Client: The target is a flavodoxin-like domain-containing protein from Geodermatophilaceae.

Target sequence: MSRPRVLVTYASRHGSTRELAEALARELVESPTGRRADLFAAALPAESHPDPAAWDAVVLGSAVYAGRWLPPARDLATRCAGTLRRRPVWLFSSGPIGDPPYPPDEPEDAASLTALLAPRGHRVLPGRLDRSLLGFAERAVVTAMRAPVGDFRDWDGLREWAGEIATALAETPVTAPPGPSSGS

Starting minibinder: SKKERIKELARQMFDIVVDYIENAEDLDEEELAEKLIKFIKKNGIDDEDREKVYDNLMALVLEFREEMEQ

The two are predicted to dock like this:
Amino acid sequence: MSRPRVLVTYASRHGSTRELAEALARELVESPTGRRADLFAAALPAESHPDPAAWDAVVLGSAVYAGRWLPPARDLATRCAGTLRRRPVWLFSSGPIGDPPYPPDEPEDAASLTALLAPRGHRVLPGRLDRSLLGFAERAVVTAMRAPVGDFRDWDGLREWAGEIATALAETPVTAPPGPSSGS
Amino acid sequence: SKKERIKELARQMFDIVVDYIENAEDLDEEELAEKLIKFIKKNGIDDEDREKVYDNLMALVLEFREEMEQ
Repeated sequence: MSRPRVLVTYASRHGSTRELAEALARELVESPTGRRADLFAAALPAESHPDPAAWDAVVLGSAVYAGRWLPPARDLATRCAGTLRRRPVWLFSSGPIGDPPYPPDEPEDAASLTALLAPRGHRVLPGRLDRSLLGFAERAVVTAMRAPVGDFRDWDGLREWAGEIATALAETPVTAPPGPSSGS
Repeated sequence: SKKERIKELARQMFDIVVDYIENAEDLDEEELAEKLIKFIKKNGIDDEDREKVYDNLMALVLEFREEMEQ
């Protein structure tokens, strides 16, 4: 009856973060708890302006450059902050590369996004640096700076996190504001 | 501060990239990389600072690329 509907929305520049978001949506549905709850999830780009009000819970994430989320994800967070604060929200930031992935810490944007959205959690996810997707100047920078090329994403960790999200949703039903007299 | 120095170094390297693109007769990736490597050596950018400078520089380069593609 109450099929939970989870939006996974994201901003991505080279596709790595999009693939993480798409995999997260699949893992939510296919988790043991997700199957029992008949959970529905979809990955939609933040640029498509998904409406958080149409969903029971939201996972919002972005690729990170110089400590910052990409504009589509930041803009969605700002524009929809009121709606997002009244729902279960999880955040993810994707970008660390290398072995071990660097940087390990939450991006500079994390504090303001946390204050704005009151999320249930924030996960930093390793990313991918694929030289074939880069332009001329980017390739020269990668060479000069000896940036680690490769795919550092942790798919097992992503599946585990999806299970944690699905379990949290099953344990904490969405709660409406107090009755109509509160007007909130 | 160290954060300000990292950002300043990234900006200077970005200026090298832009200057190269605006003035080179033929764009040569290896030639640009060598100019950037020379800057890294001249300024004594060690491995730890290199990672931080890389992050800031790449953000500038990617933003520049998007502006040109629009």

Consultant: All the structures and outcomes here are computed predictions, and none has been checked by experiment.

Client: The first variant is L62→E. Binder L62, in helix 3, rests against target R13, H14, Y65 and E138. Is weaker binding predicted than with the starting design?

Consultant: Yes, weaker binding is predicted. The glutamate hydrogen-bonds to target H14 but loses the packing on R13 and Y65. It also puts a negative charge beside target E138, which probably adds to the cost. The starting design remains the current lead.

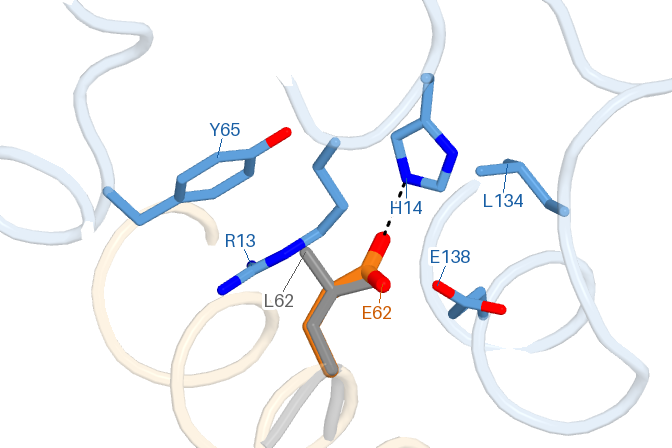
L62→E near target R13, H14, Y65 and E138, with the old side chain gray, the new one orange and target residues blue. Dashes in these pictures mark polar contacts in a single prediction; only those that persist from model to model count as bonds in the text.

Client: Binder A33, in helix 2, touches target A140 and T143. Is A33→W bad news for predicted binding?

Consultant: Yes, predicted binding suffers badly. Tryptophan keeps those neighbours and reaches target A144, but more contact need not mean a better fit. The likely trouble is a bulky ring where the helices approach closely.

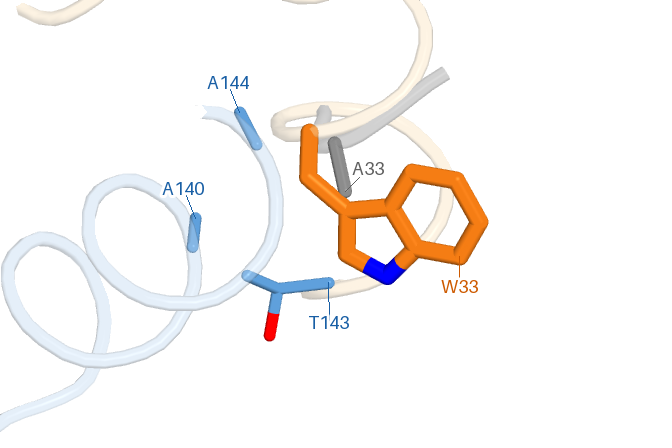
A33→W beside target A140, T143 and A144.

Client: In binder helix 3, K52 only grazes target Y102, while L62 lies against R13, H14, Y65 and E138. Should K52→E with L62→P be avoided?

Consultant: Yes, modelled binding drops sharply. Binder E52 still hardly reaches the target, and P62 retains only target E138. Proline lacks the backbone NH that helical hydrogen bonding needs, so distortion may compound the lost packing, though neither edit is isolated.

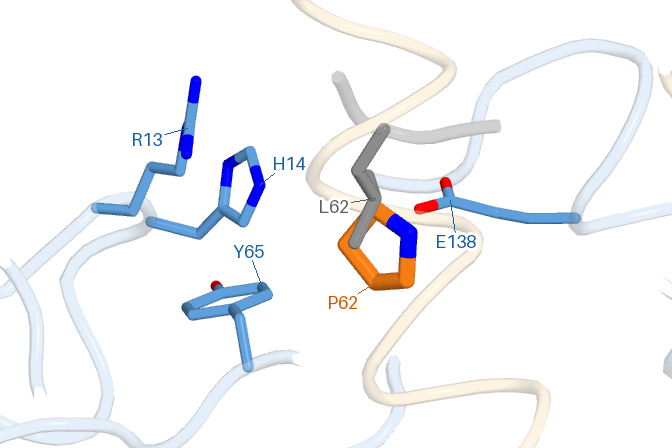
L62→P with target R13, H14, Y65 and E138.

Client: Binder loop residue L27 touches target F136. Nearby, E29 in helix 2 forms salt bridges to target R131 and R139 and packs against F136, R139 and A140. Is L27→W with E29→W favourable?

Consultant: No, it is predicted to be strongly unfavourable. Binder W27 still meets F136, and W29 keeps the glutamate's packing and adds target T143, but the salt bridges disappear. Leaving those arginines without their acidic partner is a plausible cause, although the bulk of either ring could contribute.

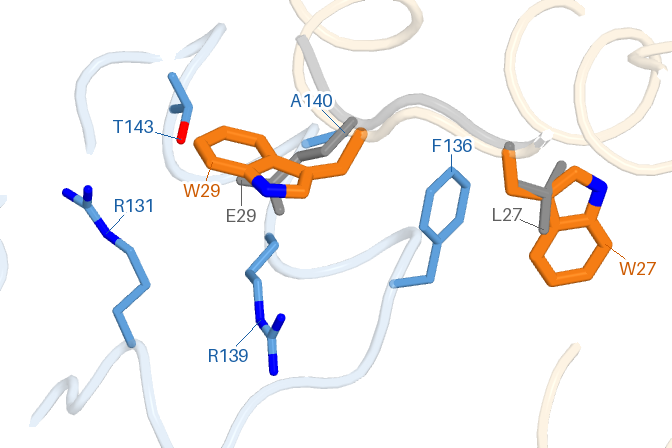
L27→W and E29→W among target R131, F136, R139, A140 and T143.

Client: Binder V53, in helix 3, sits against target M145. What is the net effect of V53→R?

Consultant: A net loss in predicted binding. Arginine scarcely touches M145, and binder I40 loses its contact with that methionine too. A long, charged side chain seems to disturb the nonpolar cluster around it.

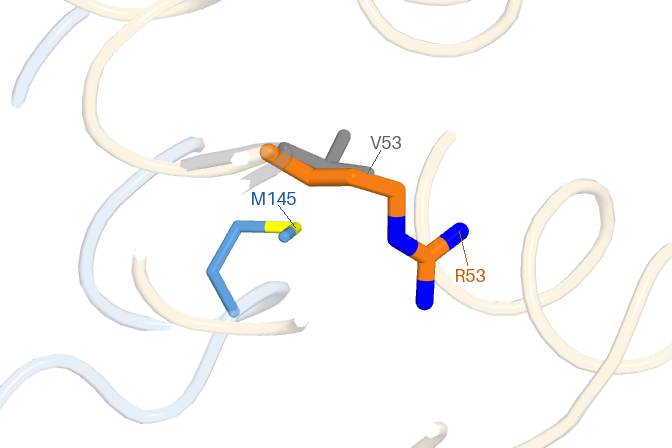
V53→R next to target M145.

Client: Binder R50, in helix 3, also touches target M145, with its positive charge close to target R146. Does the binder do better with R50→S?

Consultant: No, computed binding is about the same, so the edit is not kept. Serine only brushes M145, and binder I40 loses target A144. Relief from charge repulsion may offset the lost packing.

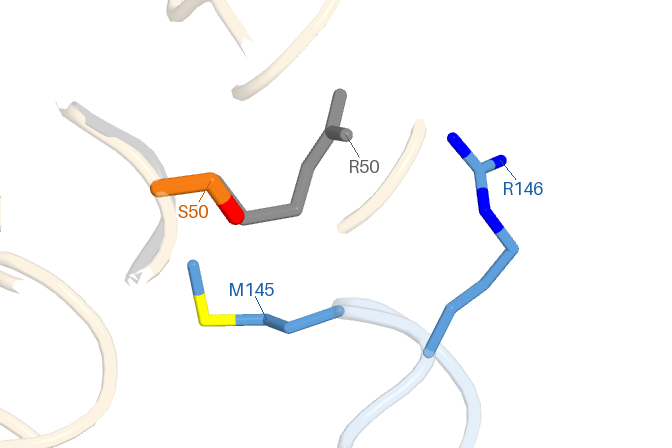
R50→S beside target M145 and R146.

Client: Back at binder L62, against target R13, H14, Y65 and E138, is weaker binding expected from L62→M?

Consultant: No, comparable binding is expected. Methionine reaches the same target residues, which suggests that a flexible nonpolar chain of similar size can do leucine's job. The current lead keeps leucine.

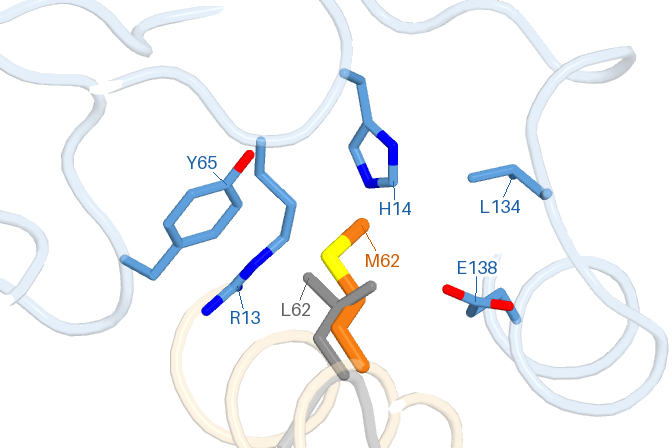
L62→M among target R13, H14, Y65 and E138.

Client: Binder L57, in helix 3, leans on target V141. Is L57→K bad news?

Consultant: Yes, modelled binding suffers. Lysine meets target M145 instead, and the binder shifts on the target. New contacts appear, including binder V17 with target A137, but the salt bridge from binder D47 to target R146 breaks. The shift may reflect the difficulty of burying a charge against valine.

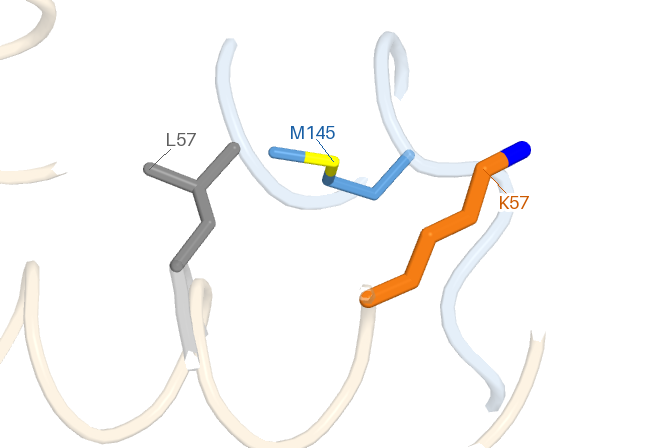
L57→K near target M145, with the old binder laid onto the new pose.

Client: Binder R50 touches target M145 near R146, and M58, further along helix 3, touches target E138 and V141. Should R50→A with M58→E be avoided?

Consultant: Yes, expected binding drops. Binder A50 has no lasting target contact, and E58 trades the methionine's partners for target Y65. Packing also rearranges elsewhere. Since serine at 50 is tolerated, suspicion falls on placing an acid near target E138 and V141, but this pair cannot establish that.

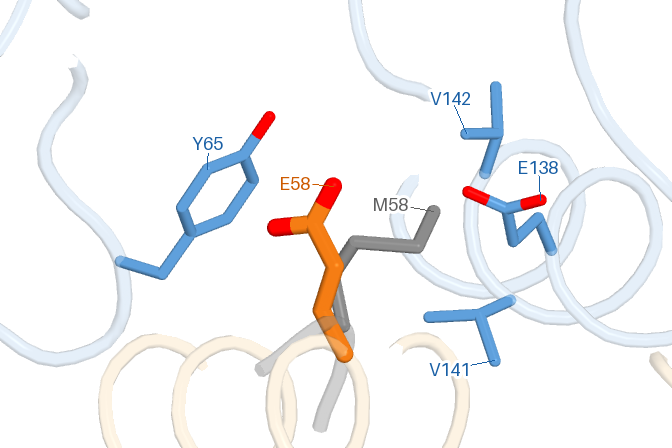
M58→E with target Y65, E138, V141 and V142.

Client: Binder E66, late in helix 3, forms a salt bridge with target R13. Is E66→A a favourable change?

Consultant: It is predicted to be neutral and is not carried forward. Alanine gives up the bridge and hardly reaches R13. That pairing may be worth little, as is common for salt bridges that compete with water.

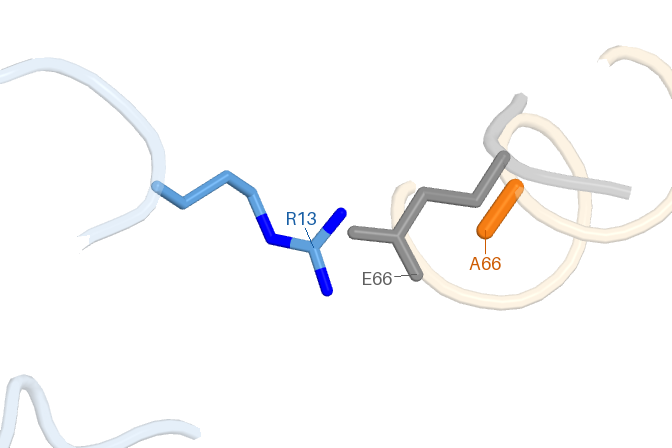
E66→A beside target R13.

Client: Binder L27 rests on target F136. What is the net effect of L27→F?

Consultant: No net effect is predicted, so leucine stays. Phenylalanine also rests on F136, and an aromatic partner apparently offers no advantage from this loop position.

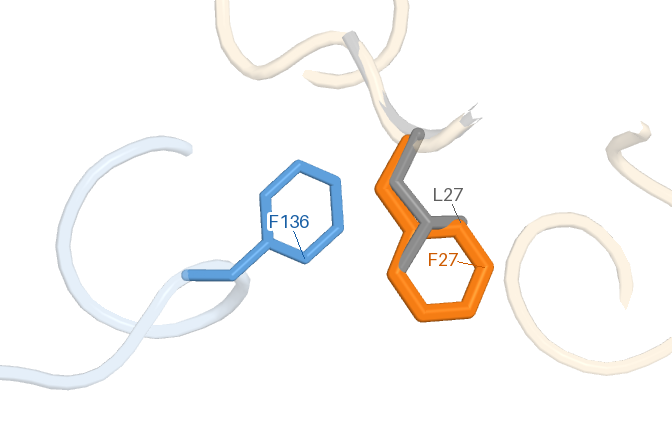
L27→F next to target F136.

Client: Binder I40, in helix 2, contacts target A144 and M145. Is predicted binding better with I40→L?

Consultant: No, it is computed to be about the same. Leucine keeps M145 and lets go of A144, suggesting some freedom in the shape of this nonpolar side chain. The current lead is unchanged.

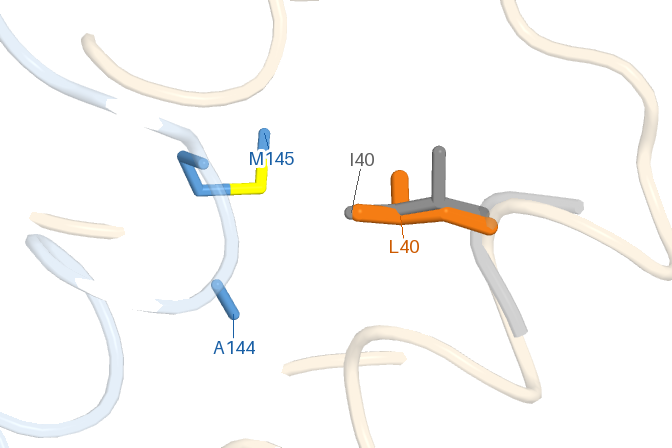
I40→L beside target A144 and M145.

Client: Binder E51, in helix 3, lies against target Y102. Is the E51→M variant predicted to bind less well than the current lead?

Consultant: No, it is predicted to bind better. Methionine keeps Y102 and also reaches target I97 and P148. This largely nonpolar patch probably suits it better than it suits a carboxylate, which prefers to stay hydrated. The variant becomes the current lead.

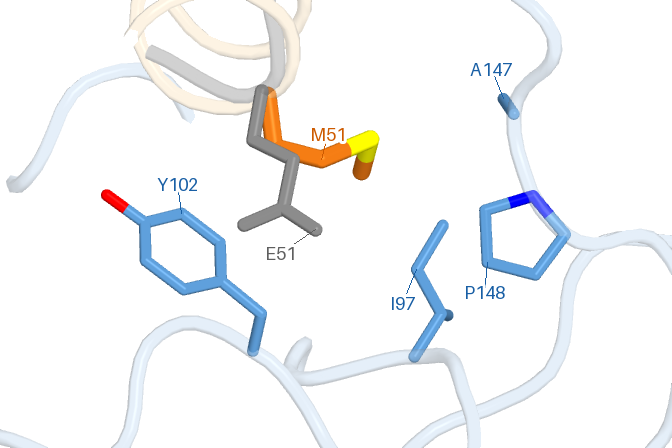
E51→M among target I97, Y102, A147 and P148.

Client: On that lead, binder E29 pairs with target R131 and R139 and touches F136 and A140, while L36 in helix 2 meets target V141 and A144. Is E29→W with L36→I bad news?

Consultant: Yes, predicted binding suffers greatly. Neither new residue holds a stable target contact, and binder I40 loses target A144, so helix 2 appears to lose its seating. Both variants containing E29→W fare very poorly, which points toward that edit, but each carries another change.

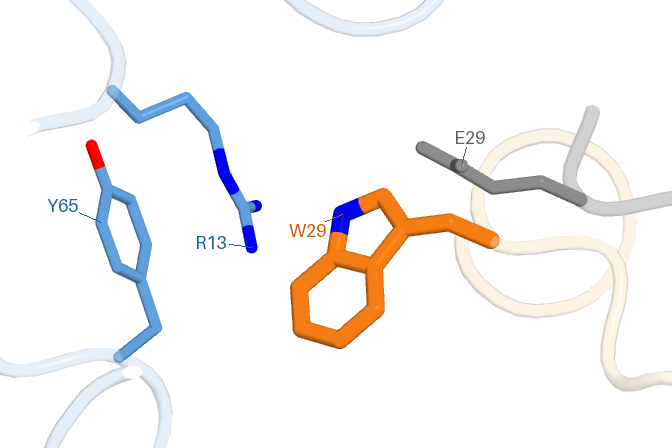
E29→W with target R13 and Y65, the old binder laid onto the new pose.

Client: In the current lead, binder K3 in helix 1 forms a salt bridge with target E108, and L62 touches target R13, Y65 and E138. Should K3→I with L62→R be avoided?

Consultant: Yes, computed binding drops. Binder I3 makes no consistent target contact. R62 packs against target H14, Y65 and E138 and gains a salt bridge to E138, but loses R13. The missing E108 bridge or an extra positive charge near R13 could outweigh that gain; the pair leaves this open.

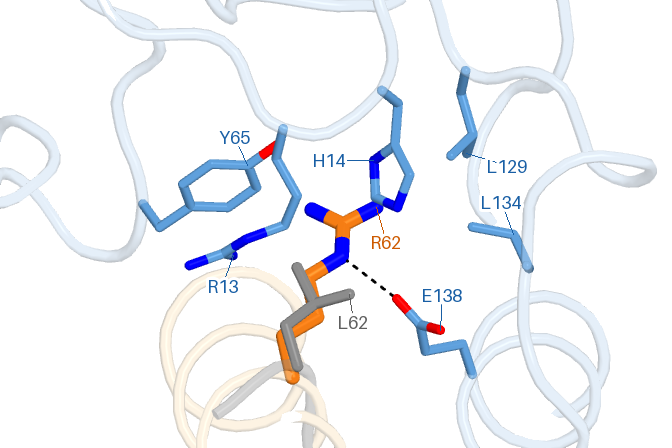
L62→R among target R13, H14, Y65 and E138.

Client: In binder helix 3, R65 packs against target E138 and forms a salt bridge with it, while E66 pairs with target R13. Is R65→E with E66→D favourable?

Consultant: Yes, the prediction is favourable. Binder E65 and D66 now both form salt bridges with R13, although E65 still touches the like-charged E138. Gathering acids around the arginine may outweigh that repulsion, but neither edit can take the credit alone. Both join M51 in the current lead.

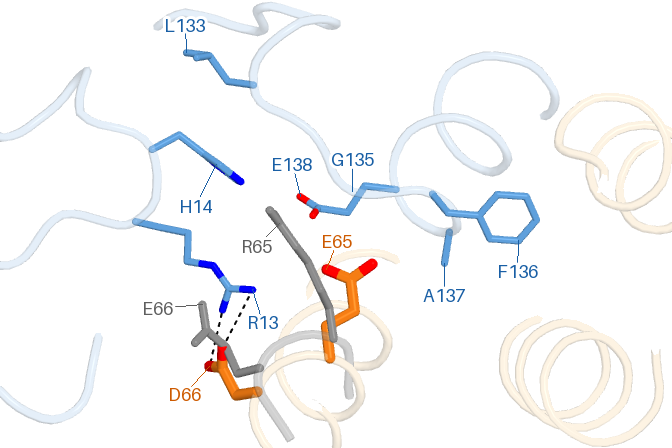
R65→E and E66→D near target R13, H14 and E138.

Client: Binder E29 still bridges to target R131 and R139 and touches F136 and A140, and L36 still meets target V141 and A144. What is the net effect of E29→S with L36→Y?

Consultant: A net loss in modelled binding. Serine keeps F136 and A140 but forms no salt bridges, while tyrosine keeps leucine's partners and adds A140. Lost charge pairing is again a plausible explanation, though crowding by the tyrosine is also possible.

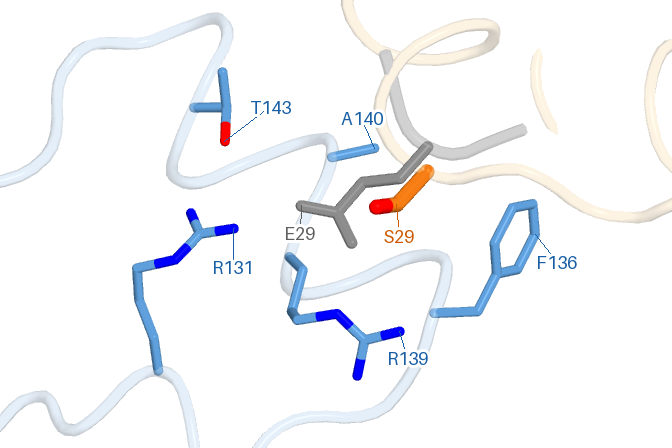
E29→S with target R131, F136, R139 and A140.

Client: Binder L27 remains against target F136. Does the binder do better with L27→Q?

Consultant: No, expected binding is about the same, and leucine stays. Glutamine touches F136 too. With phenylalanine also tolerated, this loop position seems fairly indifferent to polarity.

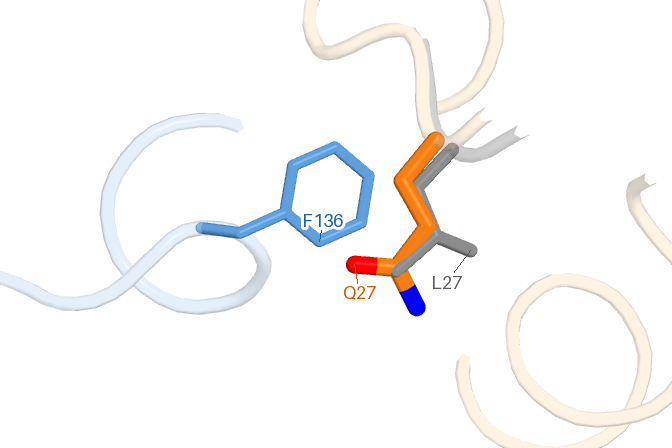
L27→Q beside target F136.

Client: Which design is best overall?

Consultant: The one carrying E51→M, R65→E and E66→D. It is predicted to bind far better than the starting design, and its interface is modelled with confidence.

Its sequence: SKKERIKELARQMFDIVVDYIENAEDLDEEELAEKLIKFIKKNGIDDEDRMKVYDNLMALVLEFEDEMEQ

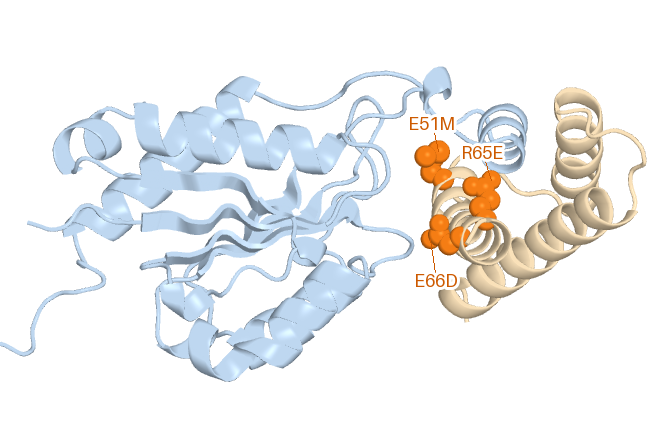
The whole final complex, with the target pale blue, the binder pale orange and the side chains from E51→M, R65→E and E66→D as orange spheres.

Client: What does this target want from a binder?

Consultant: The predictions favour a largely nonpolar face, built mainly from binder helices 2 and 3, against the target helix running from F136 to M145. Binder L32, A33, L36, I37, I40, V53, Y54, L57, M58 and V61 supply much of that packing. Position 33 does better small, and 53 and 57 do better hydrophobic. Beside this core, the predictions favour methionine at 51 for target I97, Y102 and P148, and leucine or methionine at 62 for target R13, Y65 and E138.

Around the edges, they favour acids facing the target's arginines: binder E29 toward R131 and R139, and E65 with D66 toward R13, though both preferences rest on paired edits. Binder D47 also pairs with target R146, but no variant tests it. Positions 27, 40 and 50 allow some variation, as does 66 in the starting design.

They argue against tryptophan at 33, positive charges at 53 or 57, and glutamate at 62. With less certainty about the individual edits, they also discourage replacing E29, putting an acid at 58, or putting proline or arginine at 62. An added contact or salt bridge is not enough on its own to improve predicted binding; the side chain's size and charge need to suit its neighbours as well.